# Fitting a helical minibinder to a UPF0158 family protein

The binder covers a mostly helical surface of a UPF0158 family protein from Selenomonas sp. AE3005. Acidic side chains are plentiful here, interspersed with nonpolar patches and bordered by loops and strands. The starting design is an 85-residue minibinder that lays two helices across this surface. All structures and binding outcomes here are predicted, not measured.

Target sequence: MKVNIQDLAEALSQSDMHQGYIDIASGRVIFLQDDLGEEEAMNHVFDIEDDWQHYLPLPNAVDAAEGEMMQRFTDSQRLEVRERLNGILQGTSPALKFRQQVKHLFLQQAWENFCLEQFKAMARDFCEENALEYEDA

Starting binder, the first lead: SEEKRRELKRRYRRKKIELFIAFLAAVREIREEAERNGTDPRPEVMKVYKEYLRKIREIYLDFIREMDEQLKREYEEARRRRRER

Folding the sequences together gives this model.
């Protein structure tokens, strides 16, 4: 099977703090979300334990280190924007205020695109570290 | 420094893997005991699953905090160096 990098990156970006796993035979992705029903959660747990050698733990949105991404995005901006965003990142509640300021500055789409490229890079690194074939698209 | 951020990421990944292995070992043990006794393993497996979810969330929150603190230190160091030039 081949991992679709676009699909994996999108799943990782939406994963929040949930631990995920990929079945190396099928490419199926499972995230152990807090709000899963008990029956569904148990089915996933038993599937993984039954054949844990064929499941690889995935990174998630936490692994992307959002603060690092925010700093990299900020560093890529022109001086006026960069100074504003750096001031926010050094203050209180930096992640919340950063997201608010990005919207205020009409940079939301640029920020989302930047994040997706970071998640694509993370997905490629995961595949390479685990010898999984993938396609970029 | 970027090397320090990489070390935080490596430690975080190690903790996740160790917790996952311990979780699967606990599930396997519960299932084997239930099979020997002819009982339903699900209630006990659910308990260790919920504990695993709690622990992994704690590890995630610690990583986020440590990474953010490291990023702030790096910014202040870089700013201090620019002022000295």
């Amino acid at each position: 099977m081949k991992v679709n990098i676009q699909d994996l990156a999108e799943a990782l970006s939406q994963s929040d703090m949930h631990q995920g796993y990929i079945d190396i035979a099928s490419g199926r992705v499972i995230f152990l979300q807090d709000d899963l029903g008990e029956e569904e959660a148990m089915n996933h747990v038993f599937d993984i334990e039954d054949d844990w050698q064929h499941y690889l733990p995935l990174p998630n949105a936490v692994d992307a280190a959002e603060g690092e991404m925010m700093q990299r995005f900020t560093d890529s901006q022109r001086l006026e924007v960069r100074e504003r965003l750096n001031g926010i990142l050094q203050g209180t509640s930096p992640a919340l205020k950063f997201r608010q300021q990005v919207k205020h500055l009409f940079l939301q789409q640029a920020w989302e695109n930047f994040c997706l490229e970071q998640f694509k890079a993370m997905a490629r690194d995961f595949c390479e570290e685990n010898a999984l074939e993938y396609e970029d698209a | 420094s970027e090397e320090k951020r990489r070390e935080l990421k490596r430690r975080y990944r190690r903790k996740k893997i160790e917790l996952f292995i311990a979780f699967l070992a606990a599930v396997r043990e519960i299932r084997e005991e239930a099979e020997r006794n002819g009982t339903d393993p699900r209630p006990e497996v659910m308990k260790v699953y919920k504990e695993y979810l709690r622990k992994i969330r704690e590890i995630y929150l610690d990583f986020i905090r440590e990474m953010d603190e490291q990023l702030k230190r790096e910014y202040e160091e870089a700013r201090r160096r620019r002022r000295e030039r």

## Round 1: R57K+Y75F

R57K+Y75F draws a neutral prediction for binding. On the second helix, the binder's Lys57 still touches target Met17 but lacks arginine's salt bridge to Asp34. Binder Phe75 keeps target Gln90 and loses Asn86. The pair is set aside.

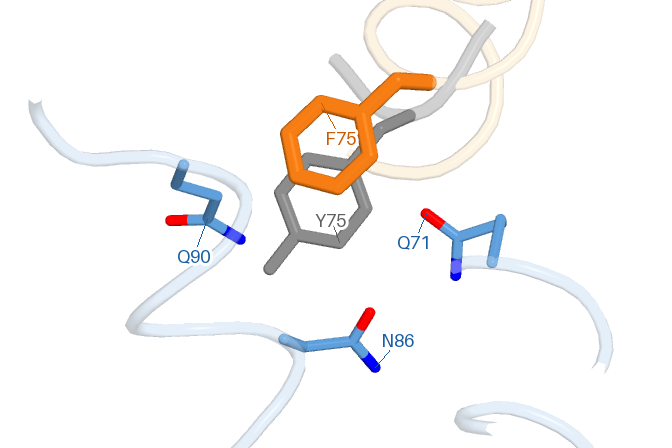
Y75F beside target Gln71, Asn86 and Gln90, with the old side chain gray, the new one orange and target residues blue. Each close-up shows one of several predicted models, with close polar atoms joined by dashes; the description keeps to bonds found in a majority of the models.

## Round 2: Y75V

Once Y75V is made, the binder is predicted to grip about as tightly as the current lead. Valine reaches target Gln90 but not Asn86, suggesting that an aromatic ring is dispensable here. The lead is unchanged.

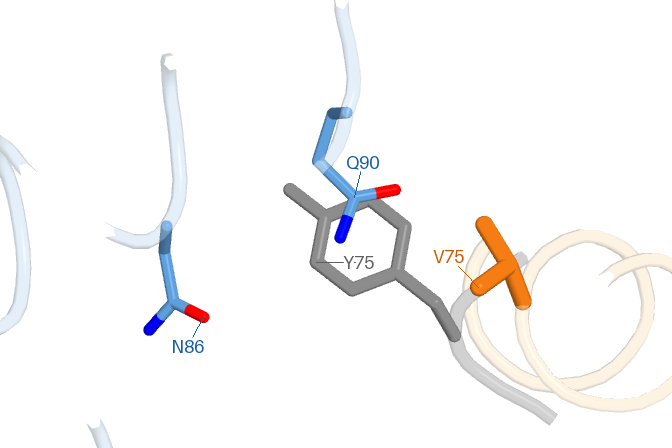
Y75V with target Asn86 and Gln90.

## Round 3: I56K

With I56K in place, modelled binding plausibly stays the same. The binder's Ile56 only grazes target Gln19, whereas lysine hydrogen-bonds to the Met17 backbone and pairs with Asp34. Binder Leu61 meanwhile loses target Met17. The cost of taking charged groups out of water may offset the new bonds, and the change is not kept.

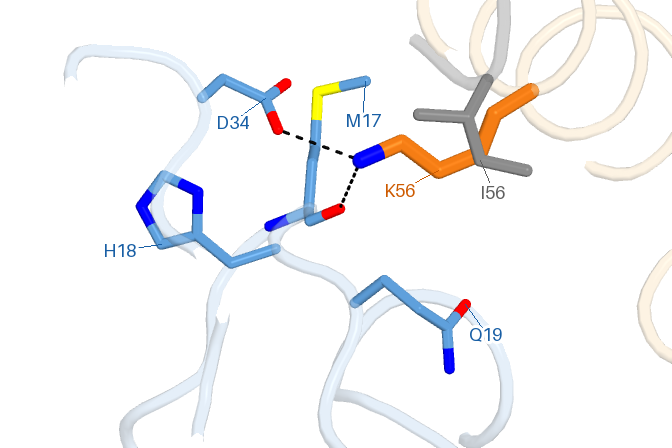
I56K with target Met17, His18, Gln19 and Asp34.

## Round 4: F23V

F23V earns a favorable binding prediction. On the first helix, the binder's Phe23 rests against target Val45, while valine makes no lasting contact. Elsewhere, binder Tyr12 gains target Val62 and a hydrogen bond to Asp63, and binder Met67 reaches target Glu68. Removing the ring may let the helices settle differently, though the local contacts do not explain the gain. This becomes the current lead.

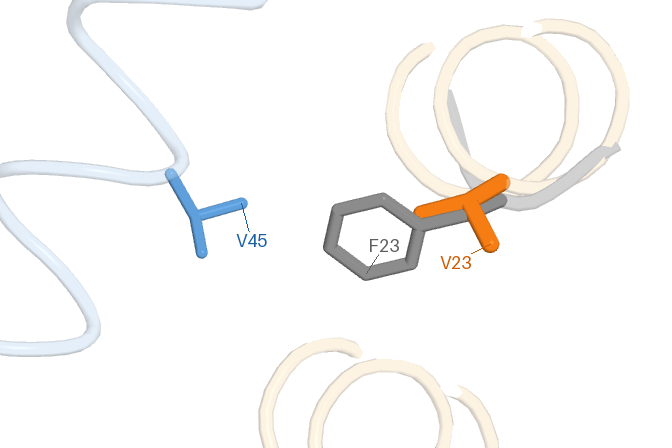
F23V with target Val45.

## Round 5: R13W+L53N

After R13W+L53N, the expected grip matches that of the current lead. The binder's Arg13 has no persistent partner, but tryptophan lies against target Pro57 and Leu58. Binder Asn53 gives up leucine's faint touch on target Asp34. Binder Tyr12 also loses target Val62 and Asp63, so one patch may simply be traded for another. Neither change is kept.

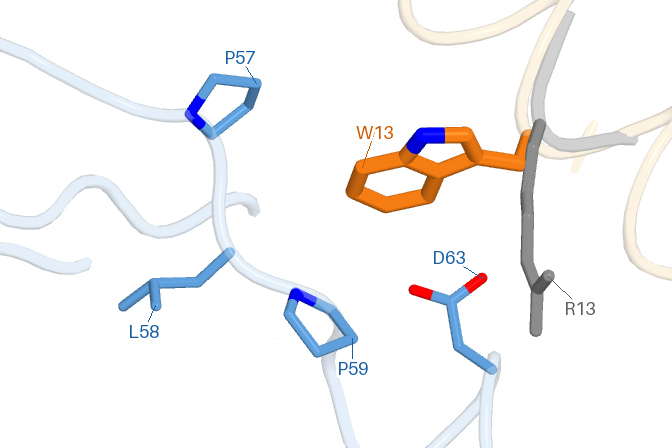
R13W with target Pro57, Leu58, Pro59 and Asp63.

## Round 6: K50I+Y52F

Carrying K50I+Y52F, the binder is predicted to bind much as before. Its Lys50 is by now only marginally in touch with target Glu38, so isoleucine forfeits little. Binder Phe52 keeps target Gln19 and adds Leu32, a suitable partner for a nonpolar ring, yet the lead stands.

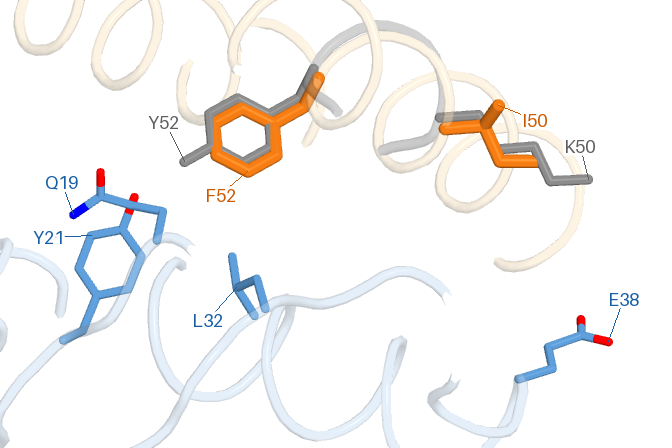
K50I+Y52F with target Gln19, Tyr21, Leu32 and Glu38.

## Round 7: M46F

For M46F, the computed effect on binding is neutral. Both side chains lie against target Glu38 and Met42, so either nonpolar shape appears to serve. The binder retains methionine.

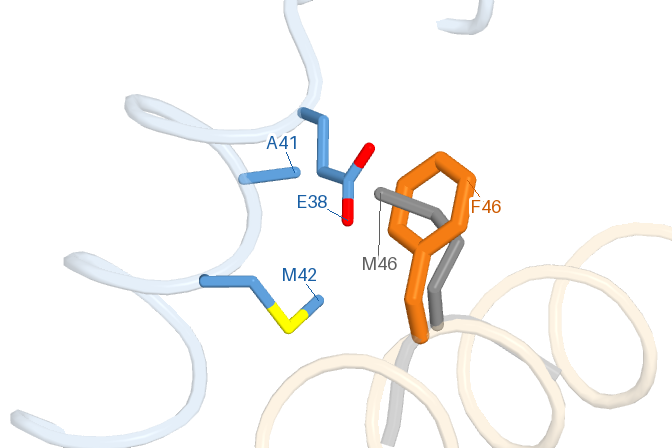
M46F with target Glu38, Ala41 and Met42.

## Round 8: Y12H+Y60A

Once Y12H+Y60A is made, the binder is predicted to grip more tightly than the current lead. Its His12 preserves the hydrogen bond to target Asp63 but releases Val62. Binder Ala60 still touches target Met17 and Val62, without tyrosine's hydrogen bonds to Gln19 and Asn60. Binder Phe63 and Met67 now reach target Ala65, perhaps because less bulk allows a closer approach. The changes enter the lead together, their separate contributions unknown.

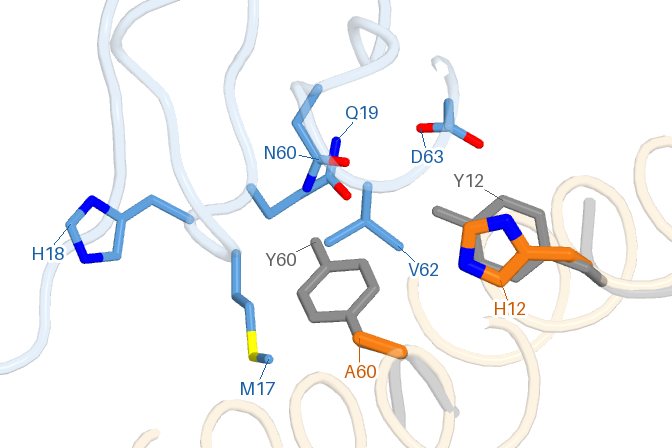
Y12H+Y60A with target Met17, Gln19, Asn60, Val62 and Asp63.

## Round 9: F20N+V45S

With F20N+V45S in place, modelled binding plausibly improves. The binder's Phe20 sits against target Tyr21, Ile48 and Pro57, whereas asparagine hydrogen-bonds to Gln19. Binder Ser45 keeps target Phe46 but leaves Met42. Binder Val27 gains target Phe46, binder Arg31 bonds to that residue's backbone, and binder Arg28 meets target Trp52. Smaller side chains may seat the first helix better, although neither change can be credited alone. Both join the lead.

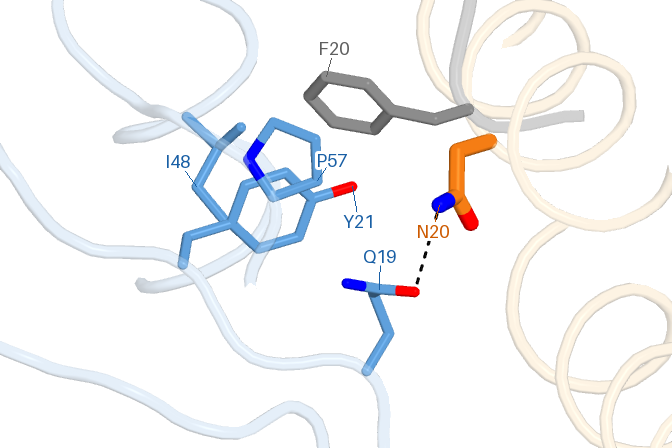
F20N with target Gln19, Tyr21, Ile48 and Pro57.

## Round 10: Y75F

Y75F, tested alone, is predicted to be neutral for binding. Phenylalanine keeps both target Asn86 and Gln90, so the hydroxyl seems to add little. The binder retains tyrosine.

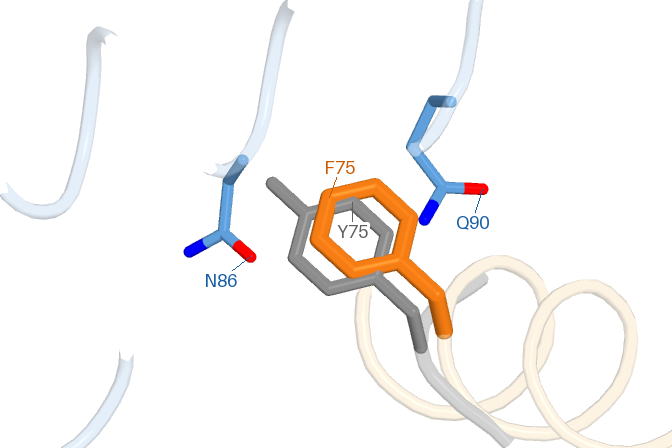
Y75F with target Asn86 and Gln90.

## Round 11: N20W+F63E

After N20W+F63E, the expected grip is looser than that of the current lead. The binder's Trp20 touches target Ile48 but abandons the hydrogen bond to Gln19. Binder Glu63 keeps target Val62, loses Ala65 and brings a negative charge near Asp63, which also loses its bond to binder His12. Bulk, repulsion or both could be responsible, and the pair is dropped.

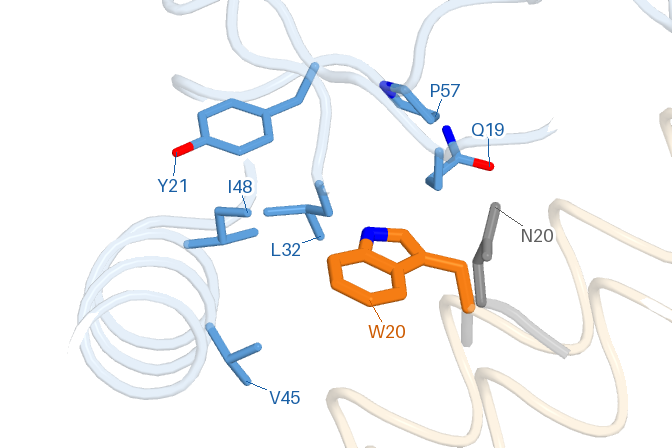
N20W with target Gln19, Tyr21, Ile48 and Pro57.

## Round 12: V23F+Y49E

Carrying V23F+Y49E, the binder plausibly binds no differently in the prediction. Its restored Phe23 meets target Leu32 and Val45. Binder Glu49 keeps target Met42 and Val45 but lacks tyrosine's contacts with Leu32, Ala41 and the Gln33 backbone. One ring may be standing in for the other, which would fit the earlier benefit of removing Phe23 while Tyr49 is present. Binder Asn20 also shifts its hydrogen bond from target Gln19 to Tyr21. The lead stands.

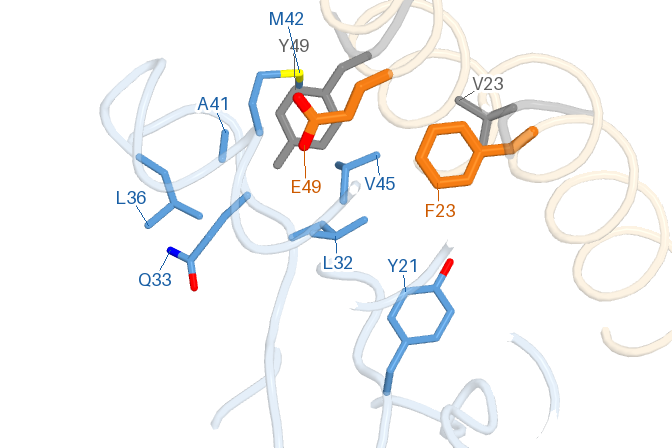
V23F+Y49E with target Leu32, Gln33, Ala41, Met42 and Val45.

## Round 13: D68N

The computed binding verdict on D68N is neutral. Aspartate and asparagine both merely skim target Gly67, so this charge seems unimportant. Binder Lys72 loses its bond to the target Gly91 backbone without evident cost. The change is not kept.

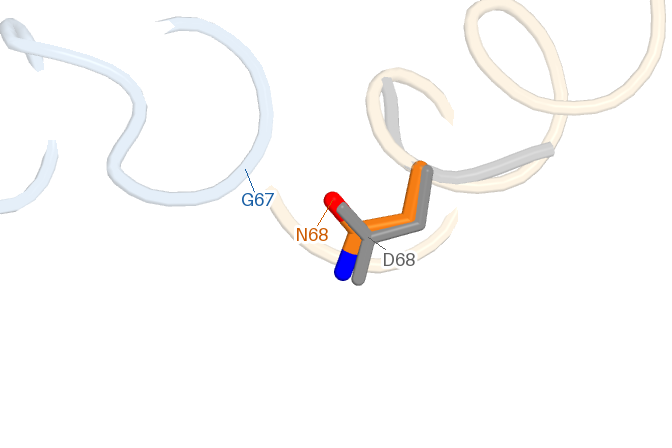
D68N with target Gly67.

## Round 14: I21Q

Once I21Q is made, the predicted grip stays close to that of the current lead. The binder's Ile21 only brushes target Trp52 and glutamine finds no regular partner, suggesting a peripheral position. Isoleucine stays.

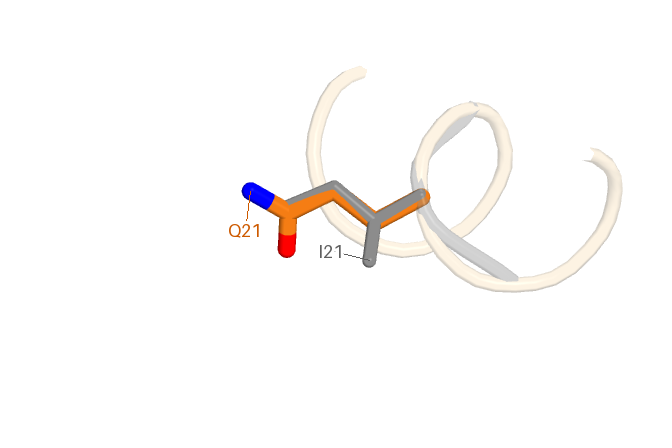
I21Q, with no target residue near enough to be drawn.

## Round 15: N20H+A60N

With N20H+A60N in place, modelled binding plausibly weakens. The binder's His20 leaves target Gln19 for Pro57 and a hydrogen bond to Tyr21. Binder Asn60 keeps target Val62 and bonds to the Met17 backbone. However, binder Tyr49, Leu53 and Arg57 lose their links to target Gln33, Asp34 and Met17, respectively. Either larger side chain might displace the second helix, and the pair is dropped.

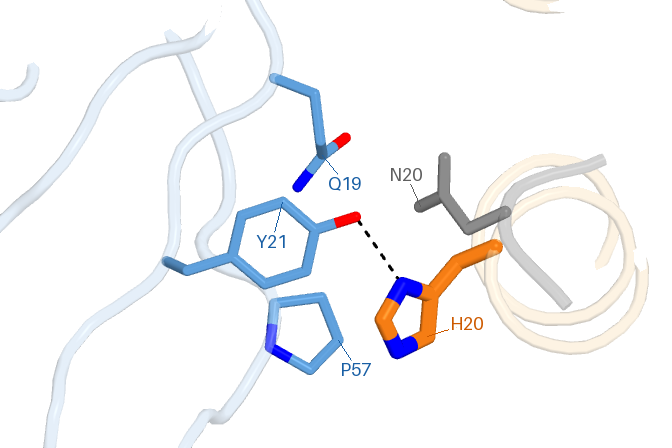
N20H with target Gln19, Tyr21 and Pro57.

## Round 16: R5K+K72H

R5K+K72H receives a neutral binding prediction. The binder's Lys5 lacks arginine's salt bridge to target Glu68, but also escapes the like charge of target Arg72. Binder His72 hydrogen-bonds to target Gln90 instead of the Gly91 backbone. These exchanges may balance, and neither is kept.

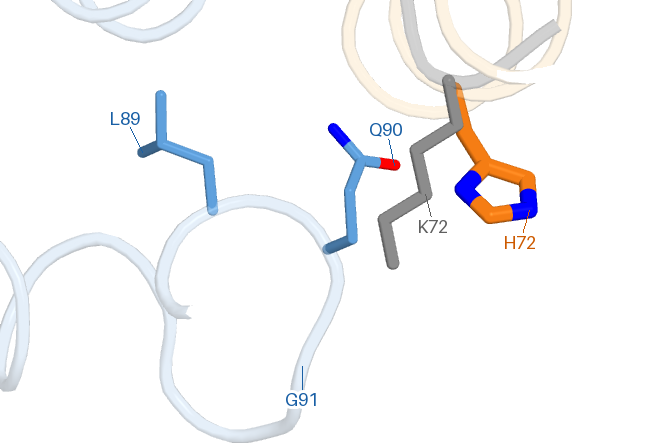
K72H with target Leu89, Gln90 and Gly91.

## The final design

The best design combines F23V, Y12H+Y60A and F20N+V45S. It is predicted to bind far better than the starting design, with a confidently modelled interface.

Final sequence: SEEKRRELKRRHRRKKIELNIAVLAAVREIREEAERNGTDPRPESMKVYKEYLRKIREIALDFIREMDEQLKREYEEARRRRRER

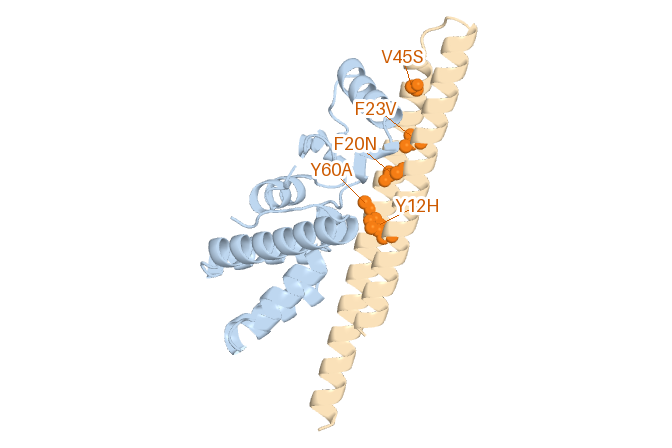
The final complex, with the target pale blue, the binder pale orange and side chains that differ from the start as orange spheres.

## What the target wants from a binder

The predictions favor positive charges facing the target's acids: binder Arg28 and Arg31 at target Glu49, Arg31 also at Asp50, Lys16 at Asp63, and Lys9 at Glu68. Nonpolar and aromatic side chains supply the packing. Binder Leu24 and Val27 cover the target helix from Val45 to Trp52, binder Met46 and Tyr49 meet target Met42, and binder Phe63 and Ile64 meet target Val62. Most of these roles are inferred from contacts alone.

Between these anchors, the predictions favor compact side chains on the binder: valine at 23 alongside Tyr49, small polar residues at 20 and 45, alanine at 60, and histidine as a hydrogen-bonding partner at 12. Binder positions 21, 68 and 75 tolerate the substitutions tried. The combinations to avoid enlarge position 20 while also enlarging 60 or placing an acid at 63, near target Asp63. On this surface, overall fit appears to matter more than added contacts.